# Shaping a nanobody against an ArsR-type protein

The target is an HTH arsR-type domain-containing protein from Actinomycetes: MTLTRAERIELLQAVADPVRWAVLEELADTTKCVCDIRKRVPVPANLLSYHLKVLRDTGLVTATRRGRWIDYALADDARRLMHAALPGGPAEGPA

The starting binder is a nanobody: QVQLQESGGGLVQAGGSLRLSCAASGNSSSFFSMGWYRQAPGKEREFVAAILRSGTTEYADSVKGRFTISRDNAKNTVYLQMNSLKPEDTAVYYCASRLQGYWGQGTQVTVSS

Modelled complex:
Amino acid sequence: MTLTRAERIELLQAVADPVRWAVLEELADTTKCVCDIRKRVPVPANLLSYHLKVLRDTGLVTATRRGRWIDYALADDARRLMHAALPGGPAEGPA
Amino acid sequence: QVQLQESGGGLVQAGGSLRLSCAASGNSSSFFSMGWYRQAPGKEREFVAAILRSGTTEYADSVKGRFTISRDNAKNTVYLQMNSLKPEDTAVYYCASRLQGYWGQGTQVTVSS
Repeated sequence: MTLTRAERIELLQAVADPVRWAVLEELADTTKCVCDIRKRVPVPANLLSYHLKVLRDTGLVTATRRGRWIDYALADDARRLMHAALPGGPAEGPA
Repeated sequence: QVQLQESGGGLVQAGGSLRLSCAASGNSSSFFSMGWYRQAPGKEREFVAAILRSGTTEYADSVKGRFTISRDNAKNTVYLQMNSLKPEDTAVYYCASRLQGYWGQGTQVTVSS
């Protein structure tokens, strides 16, 4: 699926936030629950939940329930989607 | 994980209307960009319309002015209102989550002359 200009812009807007940038860095190589993310991204839990929802809604982050915990990870396609969103990028979305 | 279920297909006369629905189940808050595609016999699947969570829309030129995509975020449902239908619109219509790559099973639309 080819990304539209609107999709590319909204993907970049989702990334272009200091809190969401920090969350993406924390999830780059490992899955984390909210409490572990908060150790290095020191914002109130309700604010972190809002930002995680924004990232999840764009498909950059996934959430998996593990009992009482929710584990967050970078989506498999996240790096490809972010690259595709850049001006002049390949614009290639999921097949 | 996530299922997309289309409904509302059927047989309709040329000039008629149909409304397709796509209900998403599972993690519905992940559906940032939703789309409709169609595939006629012997043809490749083609883009019809897309809608972002914000409400921004895009349409294929062949359906502009006749089809309207909309969404109800509370119901996790996307709609395709198809007016002024033509025999050329005959196809299986698929709902898709465009950023996550999920596809529904499709619903048949047949437009008779």

The site spans the target's N-terminal tail, a helix carrying Ala6, Glu7, Glu10 and Leu11, and a second helix ending at Asp57 and Thr58. All three binder CDR loops reach it.

Every structure and outcome here is computed from modeled complexes, not measured. Each design makes swaps in the reference, the best binder so far. Numbering is sequential along each chain, not by an antibody scheme.

## CDR3 and the target's N-terminus

Problem: Does Ser97→Lys leave binding unchanged?

Solution: No, predicted binding goes down. Ser97, in CDR3, only grazes target Met1, and the lysine design has no reliable pose. So slight a contact does little to explain the drop.

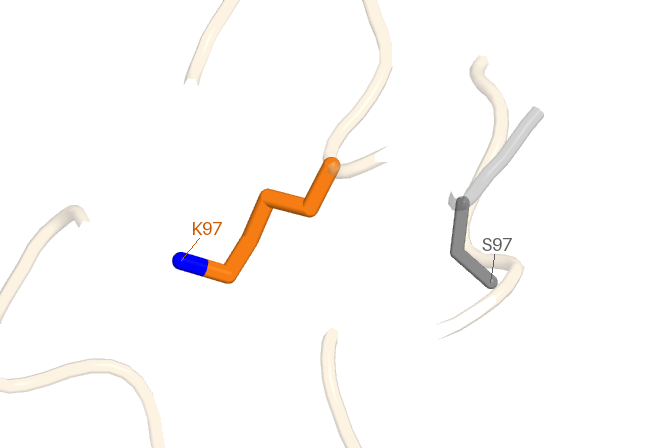
Ser97→Lys, with the old side chain gray and the new one orange; target residues, blue in these close-ups, are too distant to appear here. Dashes in these pictures mark polar contacts in a single prediction; the text goes by what most predictions agree on, which may be fewer bonds.

Problem: Is Glu58→Asp/Arg98→Phe harmful or helpful?

Solution: Very harmful, the prediction suggests. Glu58 in CDR2 rests against target Thr4. Arg98 in CDR3 lies against target Met1, hydrogen-bonds to the Thr2 backbone and forms a salt bridge with Glu7. Phenylalanine cannot supply those polar bonds, but with two swaps and no dependable pose, blame cannot be assigned.

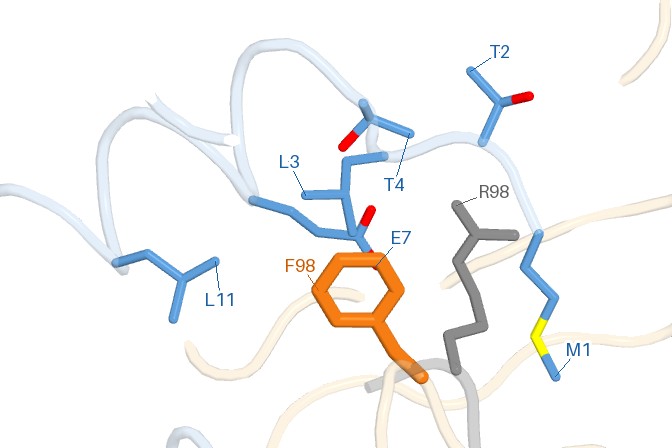
Arg98→Phe laid onto the reference pose, near target Met1, Thr2 and Glu7.

Problem: How is the thermodynamic favorability of binding affected by Leu99→Asp?

Solution: It goes down sharply in the prediction, and no convincing pose emerges. Leu99 in CDR3 nestles against target Glu7, Leu11 and Thr58. Aspartate probably pays for putting a negative charge in greasy surroundings, next to another acid.

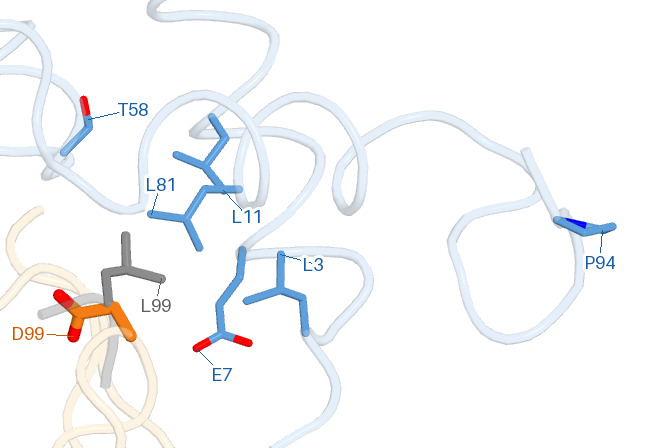
Leu99→Asp, near target Glu7, Leu11 and Thr58.

## Around target Arg56 and Asp57

Problem: Where does Arg53→Tyr stand relative to the reference in binding the target?

Solution: Behind it, as modeled. Arg53 in CDR2 makes a salt bridge with target Asp57, though it sits near the like-charged target Lys53. Tyrosine touches and hydrogen-bonds to Asp57 instead. Small gains elsewhere apparently fail to compensate, and binder Leu99 loses target Thr58.

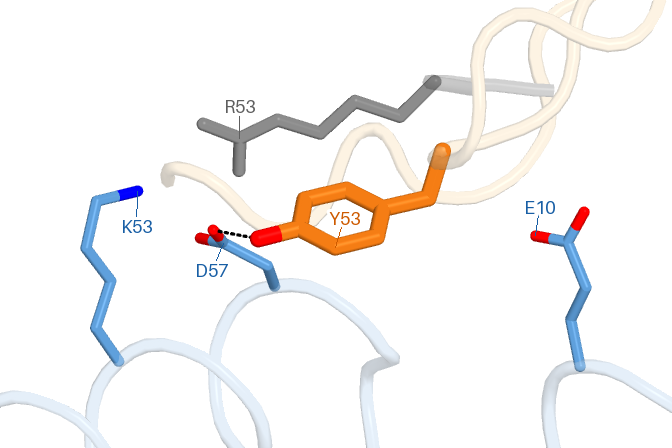
Arg53→Tyr, near target Glu10, Lys53 and Asp57.

Problem: Does Ser29→Glu leave binding unchanged?

Solution: Yes, predicted binding is about the same. Ser29 in CDR1 brushes target Arg56 and Asp57, while glutamate forms a salt bridge with Arg56. Such a pair may barely repay the cost of shedding water. The reference keeps serine.

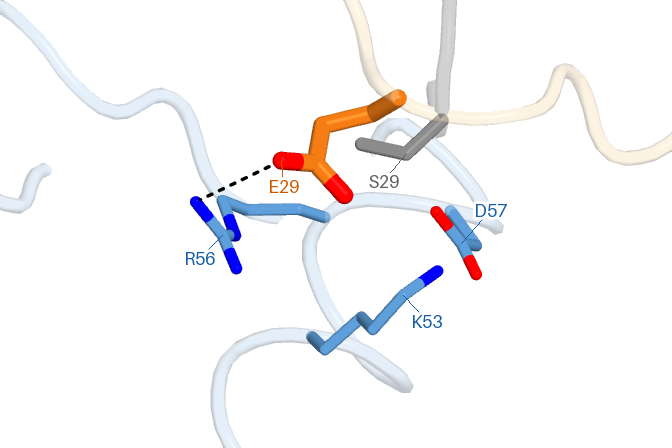
Ser29→Glu, near target Lys53, Arg56 and Asp57.

Problem: Is Phe31→Lys harmful or helpful?

Solution: Harmful, by the prediction. Phe31 in CDR1 hardly meets target Asp57, and the lysine design cannot be placed with confidence. The ring may support its own loop, or nearby target Lys53 and Arg56 may repel the new charge.

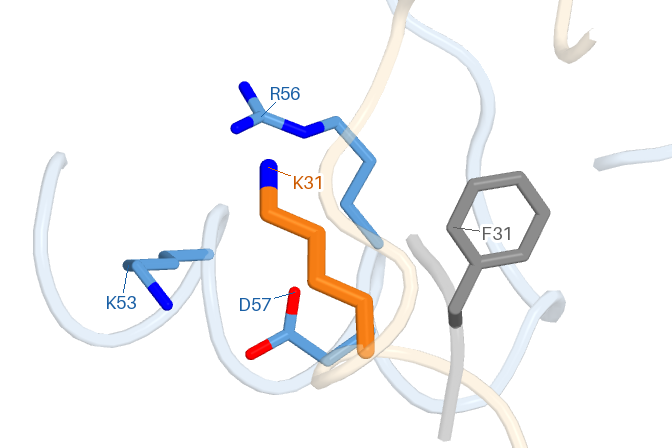
Phe31→Lys laid onto the reference pose, near target Lys53, Arg56 and Asp57.

## Along CDR3 and across to CDR2

Problem: How does Ala96→Val affect the favorability of binding?

Solution: It goes up in the model, and this design becomes the reference. Both residues touch target Met1 from the base of CDR3. The larger hydrophobic side chain may fit the methionine more snugly, though no new contact appears.

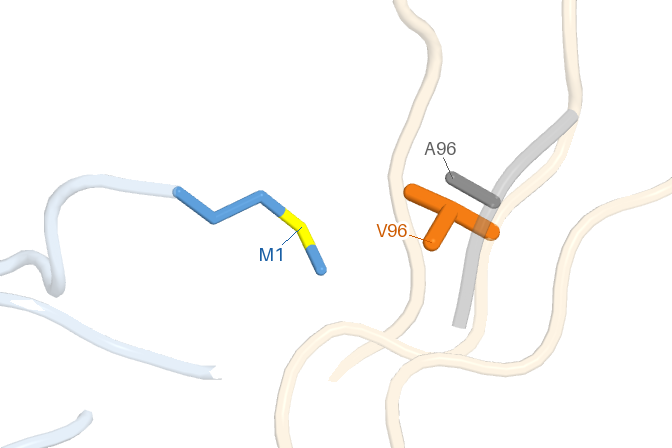
Ala96→Val, beside target Met1.

Problem: Where does Arg98→Asn/Gly101→Ala stand against the reference?

Solution: Far behind in predicted binding, with no trustworthy pose. Asparagine lacks the reach and charge that let Arg98 link target Met1, Thr2 and Glu7. Gly101 only skims target Met1 and Pro94, but its flexibility could matter to CDR3. Either swap could be responsible.

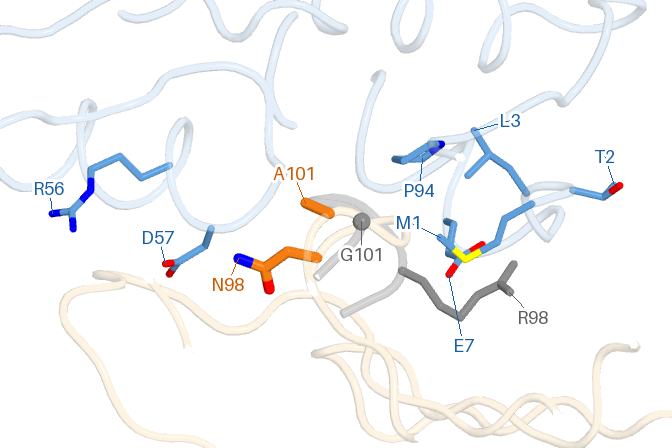
Arg98→Asn/Gly101→Ala laid onto the reference pose, near target Met1, Thr2, Glu7 and Pro94.

Problem: Does Arg53→Ile/Gln100→Arg leave binding unchanged?

Solution: No, predicted binding goes up, and both swaps join the reference. Ile53 rests against target Asp57, giving up the salt bridge but removing the charge near target Lys53. Gln100 in CDR3 touched target Gly59 and hydrogen-bonded to the backbone of target Arg56 and Asp57. Arg100 instead bonds to the Gly59 backbone and forms a salt bridge with target Asp77.

The pose also shifts. Binder Phe32 adds target Glu7 and Leu11 to its contacts, while binder Leu99 leaves target Glu7 and Thr58 and now lies against Leu81. Neither swap can claim the gain alone.

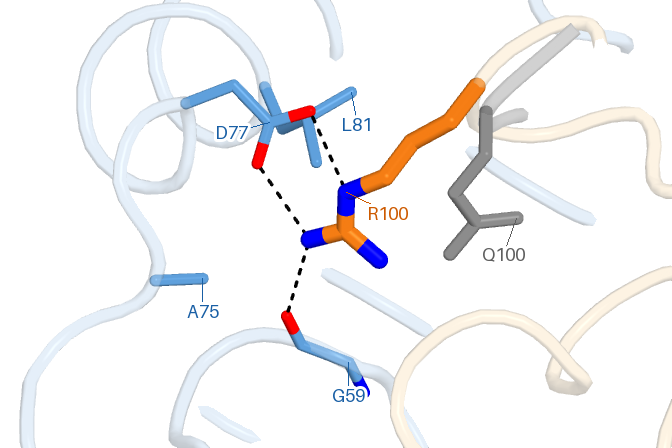
Gln100→Arg, with the old binder laid onto the new pose, near target Gly59, Asp77 and Leu81.

Problem: Is Leu99→Arg harmful or helpful?

Solution: Strongly harmful in the prediction, and the pose becomes uncertain. Leu99 makes a hydrophobic contact with target Leu81. Both charges have now fared badly here, which suggests that the position needs a nonpolar side chain.

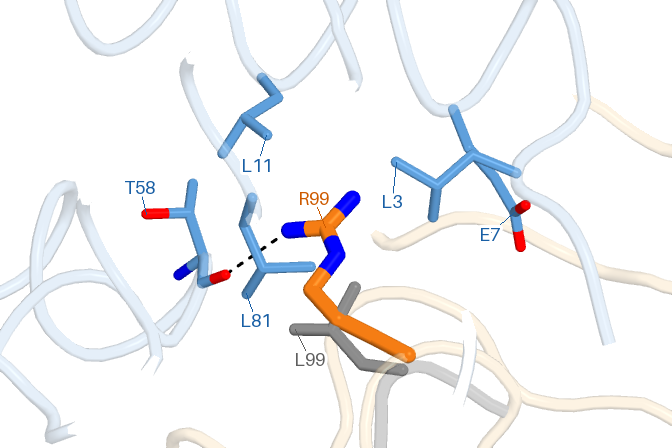
Leu99→Arg, near target Leu3, Leu11 and Leu81.

Problem: What does Ile53→Tyr do to the favorability of binding?

Solution: It lowers it, as computed. Isoleucine touches target Asp57, whereas tyrosine touches Asp57 and Thr58 and adds a backbone hydrogen bond with target Glu10. However, binder Thr56 loses its own bond to Glu10. Tyrosine has now trailed both arginine and isoleucine, perhaps because its broad ring fits awkwardly.

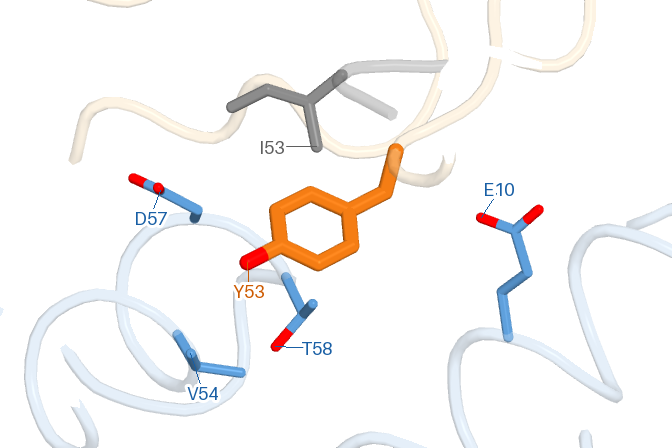
Ile53→Tyr, near target Glu10, Asp57 and Thr58.

Problem: How does Leu99→Ile compare with the reference?

Solution: It is about level in predicted binding. Isoleucine keeps the contact with target Leu81, and framework Tyr37 regains one with target Met1. Hydrophobic character seems to matter more than exact branching. Leucine stays.

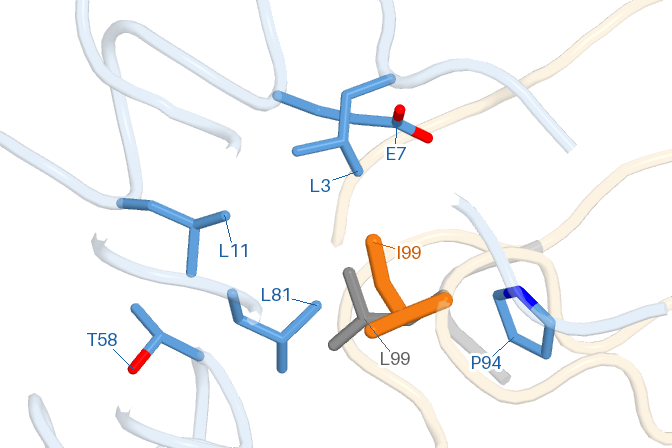
Leu99→Ile, near target Leu3, Leu11 and Leu81.

Problem: Does Arg100→Trp leave binding unchanged?

Solution: No, modeled binding goes down. Tryptophan spreads over target Gly59, Asp77 and Leu81, and binder Leu99 gains contacts too. But the salt bridge to Asp77 and the hydrogen bond to Gly59 disappear. Those polar links seem worth more than the extra packing.

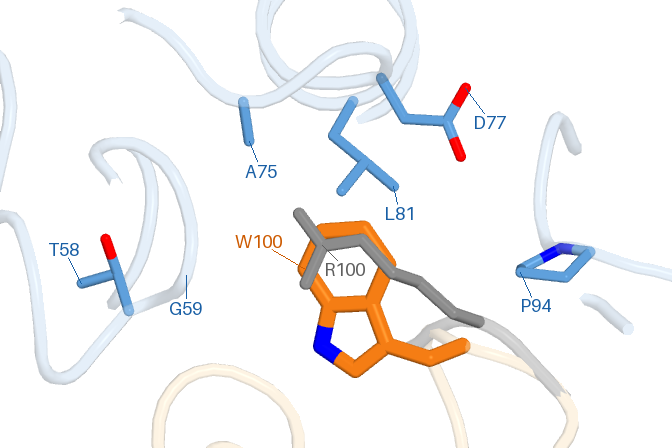
Arg100→Trp, near target Gly59, Asp77 and Leu81.

## CDR1, CDR2 and the surfaces they face

Problem: Is Asn27→Tyr harmful or helpful?

Solution: Harmful, according to the model. Asn27 in CDR1 just brushes target Thr62, and tyrosine is equally loose against target Ala63, Thr64 and Arg65. These glancing contacts leave the loss unexplained.

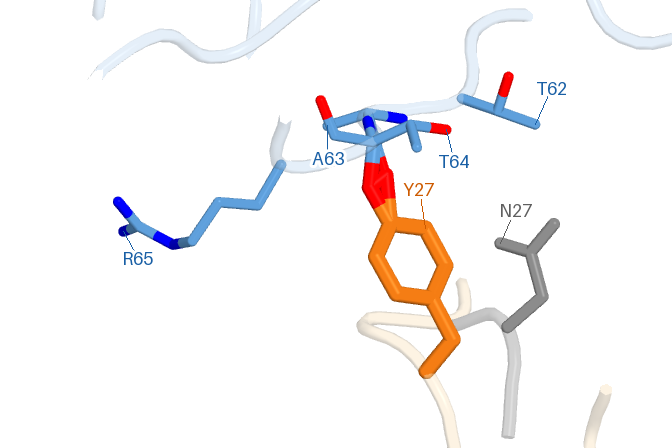
Asn27→Tyr, near target Thr62, Ala63, Thr64 and Arg65.

Problem: How is the favorability of binding affected by Phe32→Leu/Thr56→Ser?

Solution: The prediction falls steeply, with no credible pose. Phe32 in CDR1 spans both helices, touching target Glu7, Glu10, Leu11, Asp57 and Thr58. Binder Thr56 in CDR2 hydrogen-bonds to target Glu10. Both replacements are smaller, and this design cannot separate their effects.

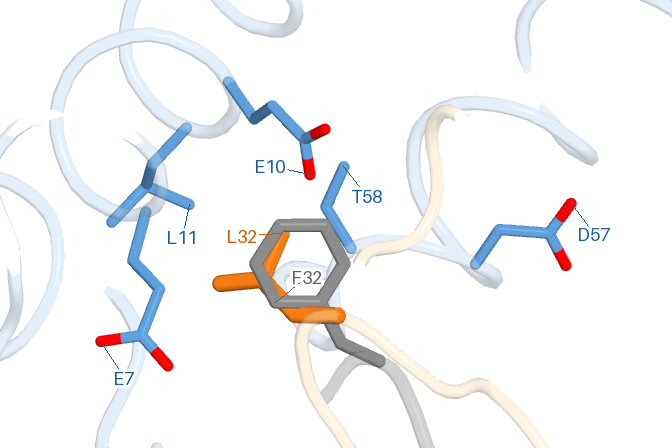
Phe32→Leu, near target Glu7, Glu10, Leu11, Asp57 and Thr58.

Problem: Where does Phe32→Leu alone stand relative to the reference?

Solution: Far behind, in the prediction. Leucine keeps target Glu10 and Thr58 but loses Glu7, Leu11 and Asp57, and binder Thr56 no longer bonds to Glu10. This swap suffices for a large drop, probably because leucine cannot cover the surface that a flat ring does.

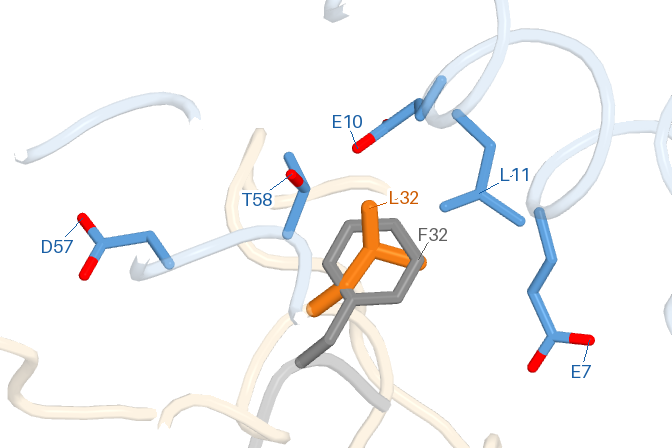
Phe32→Leu on its own, among target Glu7, Glu10, Leu11, Asp57 and Thr58.

Problem: Does Leu52→Tyr leave binding unchanged?

Solution: No, predicted binding drops heavily. Leu52 in CDR2 fits against target Ala6, Glu7 and Glu10 along one helix face. The tyrosine design finds no settled pose, plausibly because the ring needs more room than this spot offers.

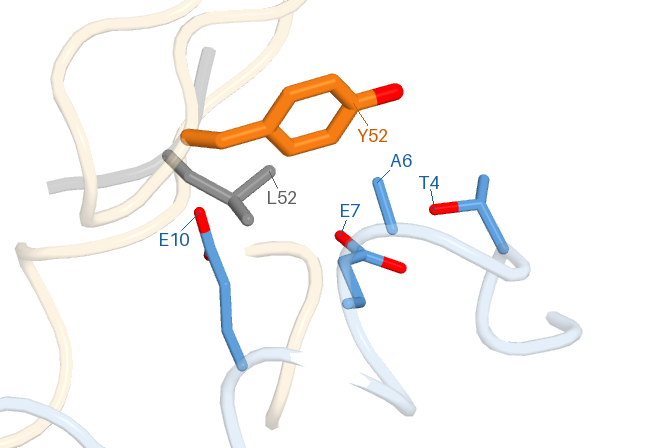
Leu52→Tyr, near target Thr4, Ala6, Glu7 and Glu10.

Problem: Is Ser30→Asn harmful or helpful?

Solution: Helpful, the model suggests, and Asn30 enters the reference. Neither residue holds a lasting contact with the target, so the contacts offer no explanation. An effect on the shape of CDR1 is possible.

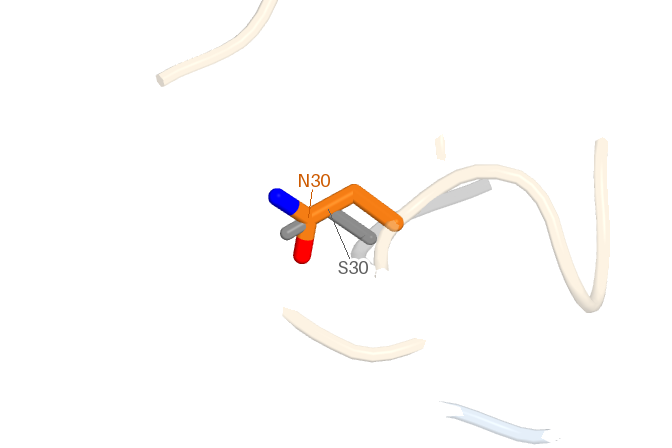
Ser30→Asn, with no target residue close enough to be drawn.

Problem: How does Phe32→Ala/Leu52→Ala affect the favorability of binding?

Solution: It goes down a great deal, as predicted by the model. Of the ring's partners, Ala32 keeps only target Thr58, and Ala52 scarcely reaches target Ala6 and Glu10. Binder Ile53 also loses target Asp57, and binder Thr56 its bond to Glu10. Together the swaps appear to hollow out the interface.

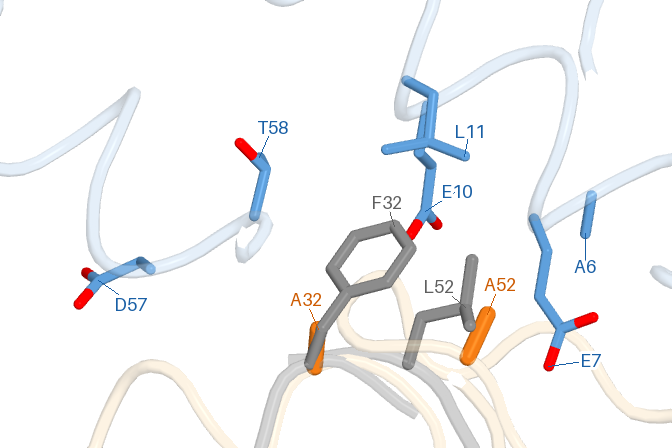
Phe32→Ala/Leu52→Ala, near target Ala6, Glu7, Glu10, Leu11, Asp57 and Thr58.

## What this target wants

The best design carries Ser30→Asn/Arg53→Ile/Ala96→Val/Gln100→Arg. Its predicted binding is far better than the starting binder's, and its modeled interface is moderately confident.

Its sequence is: QVQLQESGGGLVQAGGSLRLSCAASGNSSNFFSMGWYRQAPGKEREFVAAILISGTTEYADSVKGRFTISRDNAKNTVYLQMNSLKPEDTAVYYCVSRLRGYWGQGTQVTVSS

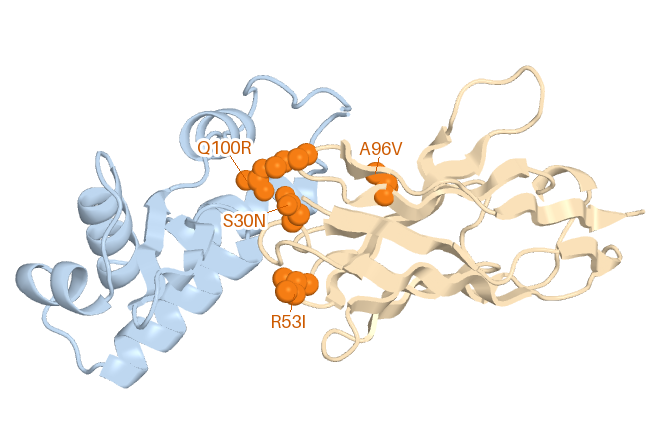
The whole final complex, target pale blue and binder pale orange, with side chains that differ from the start as orange spheres.

The predictions favor a hydrophobic center on the binder: the Phe32 ring across both helices, the compact Leu52 against the first, and leucine or isoleucine at 99 against target Leu81. Valine is preferred to alanine at 96, and isoleucine to tyrosine at 53.

Around that center, they favor polar side chains with well-placed partners. Binder Arg100 pairs with target Asp77, and binder Arg98 with target Glu7, although Arg98 was only ever replaced alongside another swap. Binder Ser33 hydrogen-bonds to target Glu7, and binder Ser54 and Thr56 to target Glu10. Asn30 is favored for reasons the contacts do not reveal.

The predictions argue against a charge at binder position 99, a smaller side chain at 32, lysine at 31 or 97, tyrosine at 27, 52 or 53, and tryptophan at 100. Additional contacts are no guarantee of better predicted binding, especially when they come at the expense of existing polar bonds.